# Reading a nanobody interface with putative xanthine dehydrogenase subunit A

The target, putative xanthine dehydrogenase subunit A: MRDILPEIEQWLAEGEEIALATVVRTAGSSPRPVGAKMAVTRSGRMAGSVSGGCVEGAVFEVALQVLESGRPQLVQYGISDEMAWDVGLSCGGVIDVFVEPLVRRG

The starting nanobody, numbered sequentially along its chain: EVQLVESGGGLVQPGGSLTLSCAASGFTFSGYWMAWYRQAPGKKRELVAGITKKGRSLYMDSVKGRFTISRDNAKNSVYLQMNSLRAEDTAVYYCAANPDLPTGKYYWGQGTLVTVSS

The two are predicted to dock like this:
Amino acid sequence: MRDILPEIEQWLAEGEEIALATVVRTAGSSPRPVGAKMAVTRSGRMAGSVSGGCVEGAVFEVALQVLESGRPQLVQYGISDEMAWDVGLSCGGVIDVFVEPLVRRG
Amino acid sequence: EVQLVESGGGLVQPGGSLTLSCAASGFTFSGYWMAWYRQAPGKKRELVAGITKKGRSLYMDSVKGRFTISRDNAKNSVYLQMNSLRAEDTAVYYCAANPDLPTGKYYWGQGTLVTVSS
């Protein structure tokens, strides 16, 4: 979080709609640890990473859905029917990513 | 066999421009999210820009406005136009392919070196 906080603060000041994706669980090999974050705006700005390249596109599409609906989503990437091995360099793993709108105060 | 072959790297002065290209083969290109990553010496690999199957672009904030990612599905290619280059953009740049659903494998190219120096 600390490594992306300056970008988030700037985007909030500019009135951007922000979604925050967090790695909440890993099993097997994972490019980023639990707690890794990626922030994206509806306009396509990004800070941070959840997988080092594996699923950021899929997470971005989920983030757009979350911003439209206002409802968080928990998504799993890996071996499941809706998830696959997504790093061709290493043995695959499973990550759970929680995607939520960044809530205004109140 | 899946191949991602980057080209276009080189030495450039600050403020200069380069266009990176990535030619893809061995998979259904139009079904993949394509991305550029970079790794500077002593640093972790970071996502620079990505482009979805439908053409939506995503950029790290420090490059937005300077870099443009694009894709040409007819040529199985993805591009990164890099303008207003800075010393901190010096890195090996990697092309990457990922399905935008969690089915399939993620692939990496071998990388192309971009050096921004006087």

All structures and outcomes below were computed, and none was measured in a laboratory.

## CDR3 and its partners in CDR2

The first trial made Asn98Pro/Pro102Leu in the binder's CDR3. Asn98 had grazed target Gly53 and Cys54, while Pro102 had rested against target Tyr77. The predicted consequence was that binding worsened greatly relative to the parent, the best design so far. The variant could not be placed reliably on the target. Proline at 98 may have distorted the base of the loop, although the two mutations were not separated.

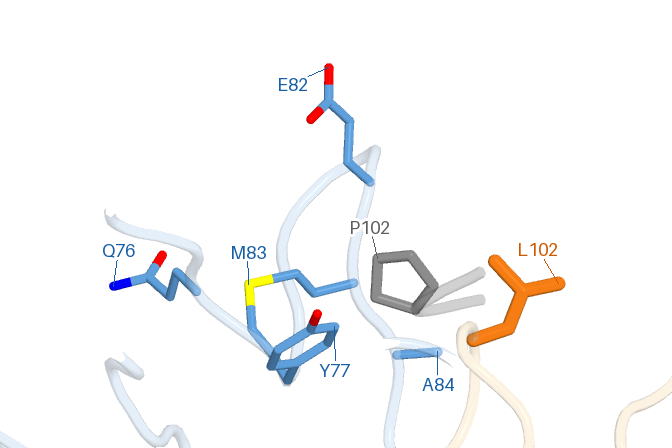
Pro102Leu is laid onto the parent's pose near target Tyr77 and Met83, with the old side chain gray, the new one orange and target residues blue. Here and below, any dashes link polar atoms that lie close in one sampled model; some don't hold up in repeat predictions, and the text doesn't count them.

Leu101Phe/Tyr106Asn also altered CDR3, where Leu101 had no lasting target contact and Tyr106 lay against target Cys54. Set against the parent, this variant's predicted binding was far inferior. No dependable pose emerged. A small polar asparagine may have covered the cysteine poorly, or the phenylalanine ring may have been hard to accommodate.

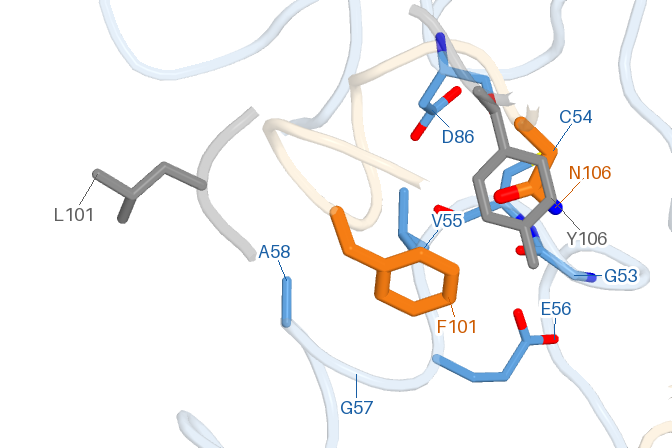
Leu101Phe/Tyr106Asn is laid onto the parent's pose beside target Gly53 through Ala58.

Thr52Leu/Pro102Tyr replaced a CDR2 threonine that touched target Phe60 and Glu61, along with the proline beside target Tyr77. With these mutations introduced, binding was predicted to improve, and the variant became the parent. The pose shifted, leaving Leu52 against target Phe60 and Tyr102 against target Val62 and Tyr77. Leucine plausibly suited the phenyl ring better than polar threonine had, but either mutation could have supplied the gain.

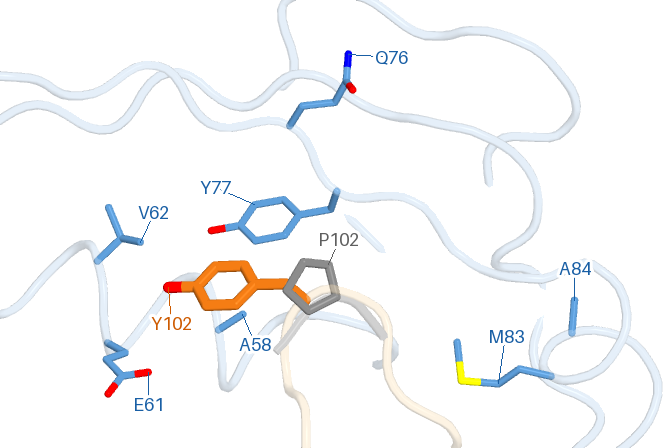
Pro102Tyr is shown with target Val62, Tyr77 and their neighbours.

Tyr102Ser/Tyr106Val removed two aromatic rings from CDR3. Tyr102 had contacted target Val62 and Tyr77; Tyr106 had touched target Cys54 and Met83 and hydrogen-bonded to the cysteine's backbone. The pair was a predicted gain for binding and was carried forward. Ser102 made no persistent contact, while Val106 stayed against target Cys54. The reduced contacts did not explain the gain, though smaller side chains may have let the loop settle more easily.

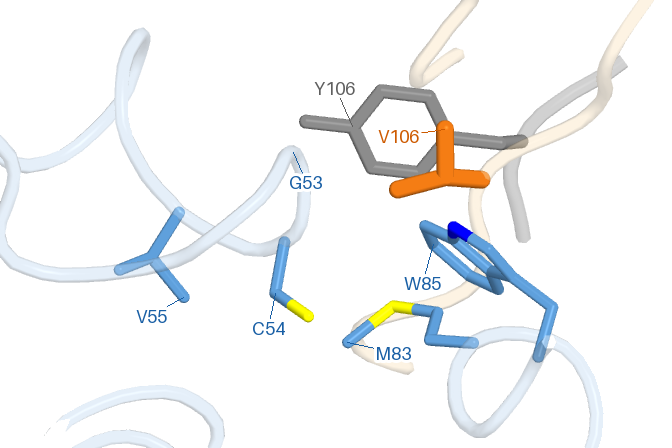
Tyr106Val is shown near target Cys54, Met83 and Trp85.

## CDR2 and the surface around target Phe60

Leu58His changed a CDR2 residue nestled among target Val40, Gly44, Arg45, Met46 and Phe60. Predicted affinity went sharply down, and the binder had no well-defined placement. Because this mutation stood alone, the loss could be assigned to position 58. The largely nonpolar patch probably offered histidine's ring nitrogens too little to compensate for their removal from water.

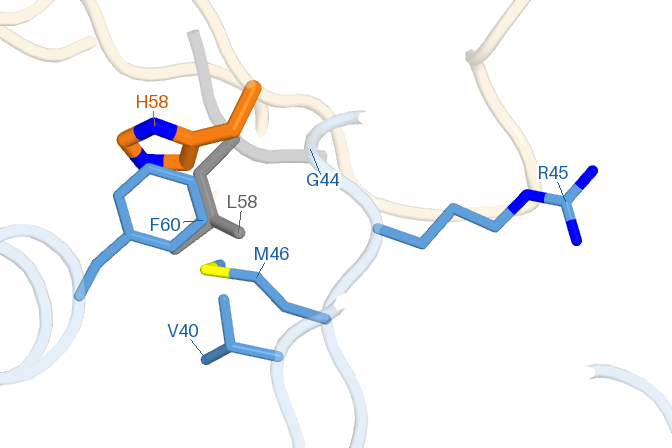
Leu58His is shown among target Val40, Gly44, Arg45, Met46 and Phe60.

Arg56Gln/Ser57Thr altered the preceding CDR2 residues. Arg56 had hydrogen-bonded to the backbone of target Arg42 and leaned on target Phe60 and Leu64; Ser57 had brushed target Gly44 and Phe60. The resulting binder was predicted to underperform the parent by a wide margin. In a shifted pose, Gln56 only grazed target Leu64, and Thr57 skimmed target Ser43, Gly44 and Phe60. Binder Tyr37 traded its hydrogen bond with target Glu56 for one with the backbone of target Gly53, and binder Leu47 lost its packing against that glutamate. Glutamine may have lacked the reach to hold this edge in place.

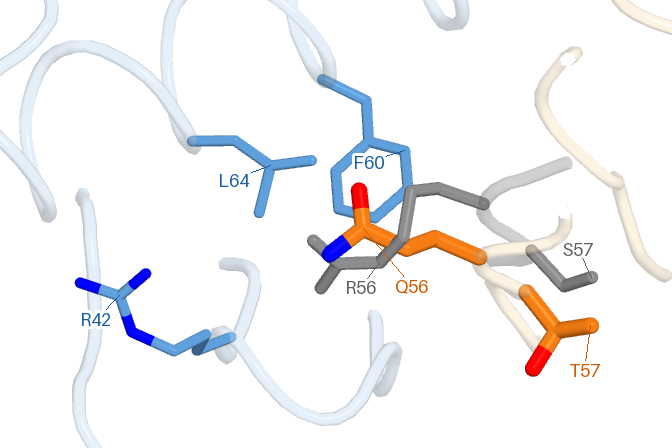
Arg56Gln/Ser57Thr is shown with target Arg42, Phe60 and Leu64.

Ser57Thr/Thr103Ser replaced the same lightly touching serine, together with a CDR3 threonine that had no regular target partner. For this pair, the computed consequence was improved binding, and both mutations entered the parent. Thr57 still brushed target Gly44 and Phe60, Ser103 just reached target Gly78, and binder Arg56 lost its packing against target Phe60. These contacts gave no clear reason for the gain. The acceptance of Thr57 did suggest that losing Arg56 had been the larger problem in the previous trial.

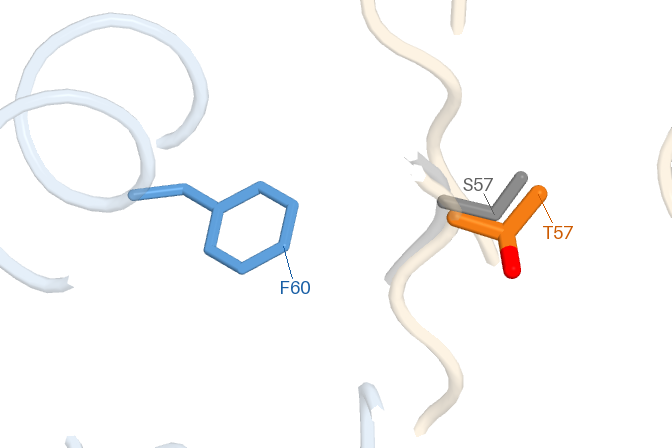
Ser57Thr is shown beside target Phe60.

Leu52Gly/Asn98Leu removed the side chain resting on target Phe60 and replaced the asparagine that skimmed target Cys54. Compared with the parent, its modelled binding proved much poorer. No trustworthy pose was obtained. Glycine may have left the ring uncovered and loosened CDR2, while leucine at 98 could not offer asparagine's side-chain hydrogen bonding.

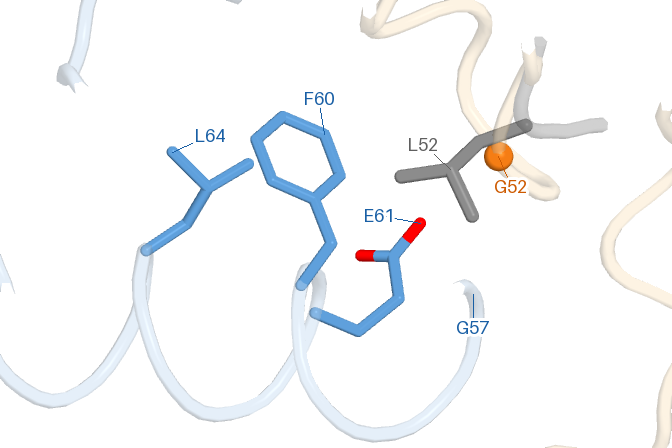
Leu52Gly is shown with target Gly57, Phe60, Glu61 and Leu64.

Arg56Gly/Leu58Asn changed the arginine that reached target Arg42 and Leu64 and the leucine seated among target Val40, Met46 and Phe60. Once these were introduced, binding was expected to weaken severely. The binder's position became uncertain. The result fitted the earlier suggestions that 56 needed reach and 58 a nonpolar side chain, without showing how much each contributed.

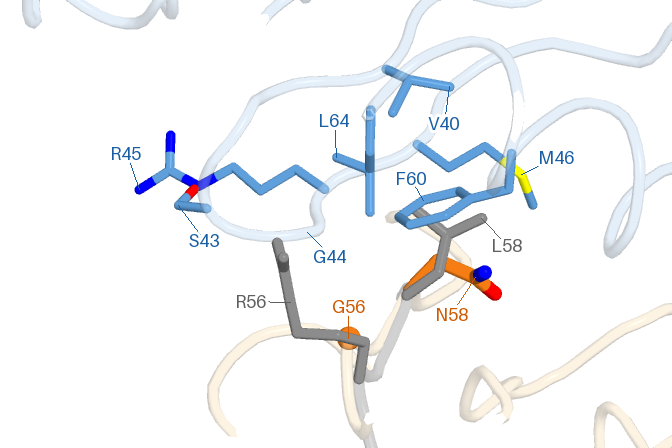
Arg56Gly/Leu58Asn is shown near target Val40, Met46, Phe60 and Leu64.

## CDR1 and the edges of the interface

Trp33Asn replaced the CDR1 tryptophan lying over target Glu56 and Gly57, both in a helix. It was a large predicted loss for binding, with no reliable arrangement of the complex. Glycine leaves a helix's backbone exposed, and a broad indole ring can cover such a shallow surface. Asparagine was probably too small and polar to do the same.

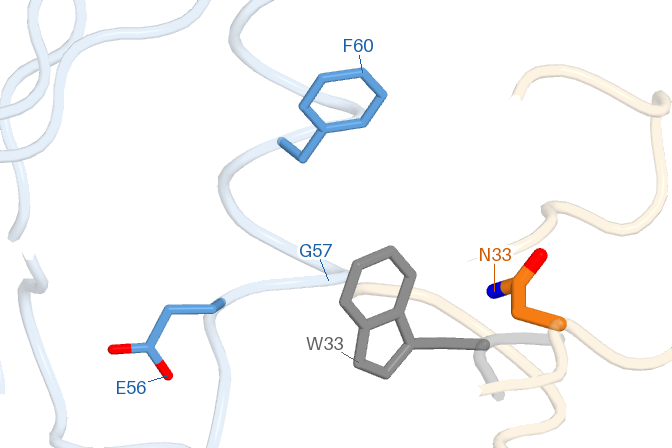
Trp33Asn is shown with target Glu56, Gly57 and Phe60.

Tyr32Phe/Ser103Asp altered two peripheral residues: Tyr32 in CDR1 had grazed target Glu61, and Ser103 had grazed target Gly78. Computed affinity went down. Phe32 had no sustained contact, while Asp103 kept the light touch. Binder Arg45 gained packing against target Leu89, and binder Gly104 a backbone hydrogen bond with target Ser80, but binder Tyr37 and Lys44 lost their packing against target Gly52 and Arg32, respectively. The added negative charge or the missing hydroxyl may have been responsible; the mixed contacts did not settle it.

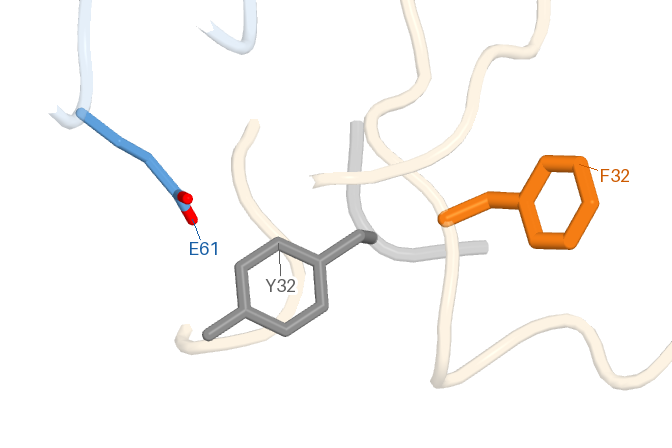
Tyr32Phe is shown beside target Glu61.

Tyr32Glu/Tyr59Phe changed the same tyrosine near target Glu61 and a CDR2 tyrosine whose backbone hydrogen-bonded to those of target Gly44 and Met46. This binder roughly matched the parent in predicted binding and was not carried forward. Glu32 made no lasting contact, Phe59 preserved the backbone bonds, and binder Arg56 regained packing against target Phe60. The hydroxyl at 59 appeared dispensable, as suited a contact made through the main chain.

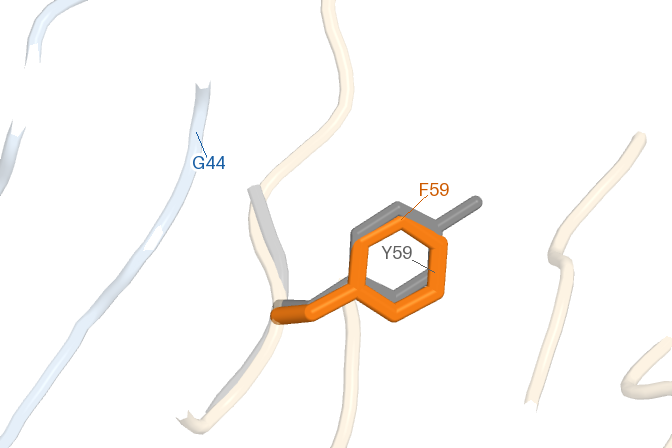
Tyr59Phe is shown beside target Gly44.

## The loop around target Cys54 and the strand at target Gly44

Lys105Tyr/Val106Tyr replaced a CDR3 lysine that formed a salt bridge with target Glu82 and the valine against target Cys54. The modelled effect of this pair was weaker binding. Tyr105 hydrogen-bonded to the backbone of target Ala84, Tyr106 lay against target Gly53 and Cys54, and binder Tyr37 lost its packing against target Gly52. The lost charge pairing or the extra bulk at 106 may have outweighed the new contacts.

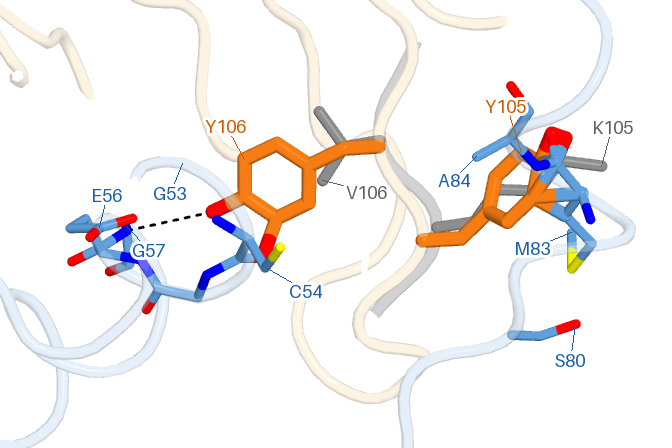
Lys105Tyr/Val106Tyr is shown near target Gly53, Cys54, Met83 and Ala84.

Thr57Tyr/Tyr59Val changed both neighbours of binder Leu58. Thr57 had brushed target Gly44 and Phe60, and Tyr59 had paired with the backbone of target Gly44 and Met46. Beside the parent, the variant was predicted to bind far less well. Those contacts survived, but Leu58 lost its packing against target Arg45, and binder Lys64 its hydrogen bond to the backbone of target Ser43. Adding a ring at 57 or removing one at 59 may have disturbed how this segment sat.

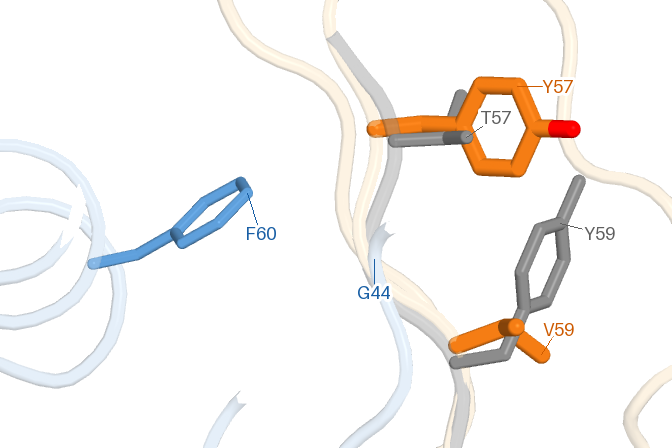
Thr57Tyr/Tyr59Val is shown with target Gly44 and Phe60.

Arg56Asn/Val106Met replaced the arginine contacting target Arg42 and Leu64 and the valine on target Cys54. With both in place, binding was predicted to weaken greatly, and no convincing pose remained. Asparagine, like glutamine and glycine, was probably too short at 56, though the longer methionine at 106 could also have contributed.

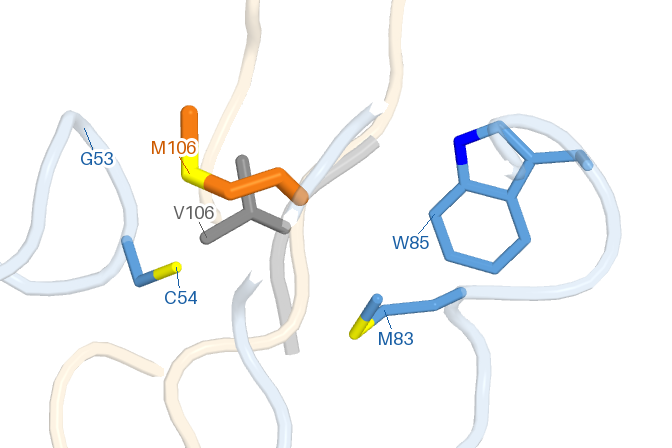
Val106Met is shown with target Gly53, Cys54, Met83 and Trp85.

## Loop positions at the periphery

Ser102Tyr restored a ring at a CDR3 position where serine had no steady partner on the target. The mutation was a predicted loss for binding. Tyr102 found no steady partner either. Binder Arg56 gained packing against target Phe60, and binder Asn98 a hydrogen bond to the backbone of target Cys54, while binder Tyr37 and Lys44 lost their packing against target Gly52 and Arg32. The preference for serine therefore seemed indirect, perhaps acting through loop shape.

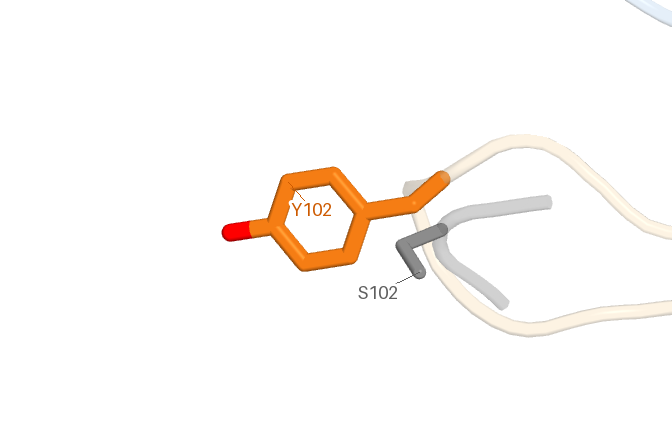
Ser102Tyr is shown with no target residue near enough to be drawn.

Gly31Pro changed a CDR1 glycine that made no persistent target contact. Predicted affinity went up, and the variant became the parent. Pro31 also stayed free of lasting contact, but binder Asn98 gained a hydrogen bond to the backbone of target Cys54. That bond had also appeared with Ser102Tyr, so it did not guarantee a gain. Proline restricts the backbone and may have steadied the loop carrying Trp33.

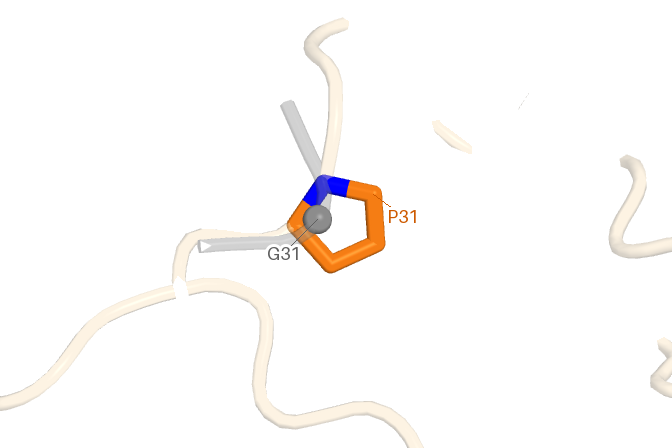
Gly31Pro is shown without target residues, none being close enough to draw.

Thr57Ser/Lys105Tyr replaced the threonine skimming target Gly44 and Phe60 and the lysine, which in this parent rested against target Met83. The new binder was predicted to be about level with the parent, which was retained. Ser57 kept the light contacts, and Tyr105 only grazed target Met83. Both positions seemed to tolerate these exchanges, although opposing effects could have cancelled.

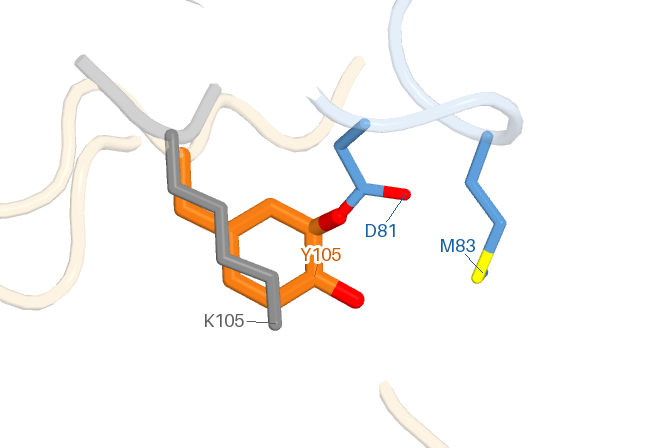
Lys105Tyr is shown with target Asp81 and Met83.

## The whole interface

The best design carried Gly31Pro/Thr52Leu/Ser57Thr/Pro102Ser/Thr103Ser/Tyr106Val. It was predicted to bind far better than the starting nanobody, and its interface was modelled with confidence.

Its sequence: EVQLVESGGGLVQPGGSLTLSCAASGFTFSPYWMAWYRQAPGKKRELVAGILKKGRTLYMDSVKGRFTISRDNAKNSVYLQMNSLRAEDTAVYYCAANPDLSSGKVYWGQGTLVTVSS

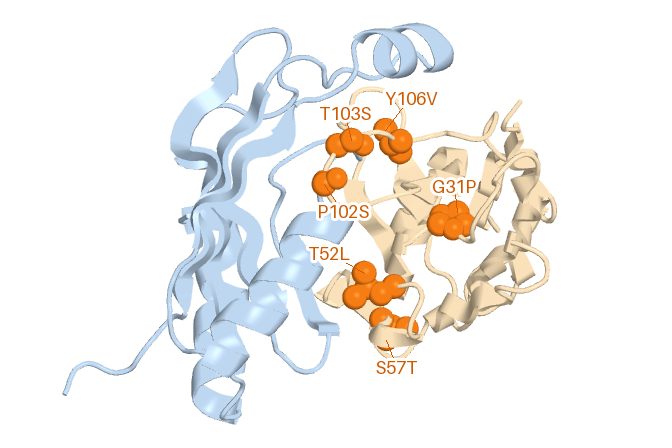
The final complex is shown with the target pale blue, the binder pale orange and the side chains that differ from the start as orange spheres.

The predictions favored nonpolar cover around target Phe60: leucines at binder positions 52 and 58, and the broad ring of Trp33 over the adjoining helix surface. The evidence was clearest for Leu58 and Trp33, each of which was mutated alone. They also favored a long hydrogen-bond donor, Arg56, reaching the backbone of target Arg42, and an aromatic residue at 59, whose backbone paired with the target strand. Binder framework residues Tyr37, Arg45, Leu47, Asp61, Lys64 and Trp108 added contacts, including a salt bridge from Asp61 to target Arg45, but were never varied.

In CDR3, the favored combination was Asn98 and a compact Val106 beside target Cys54, with serines at 102 and 103. In CDR1, proline was preferred to glycine at 31 despite making no steady contact. The predictions argued against polar replacements at 33 and 58 and against tyrosine in place of Ser102. Less certainly, because the mutations came in pairs, they also disfavored shortening Arg56, stripping the side chain from 52, placing proline or leucine at 98, enlarging Val106, and combining a bulky residue at 57 with a small one at 59.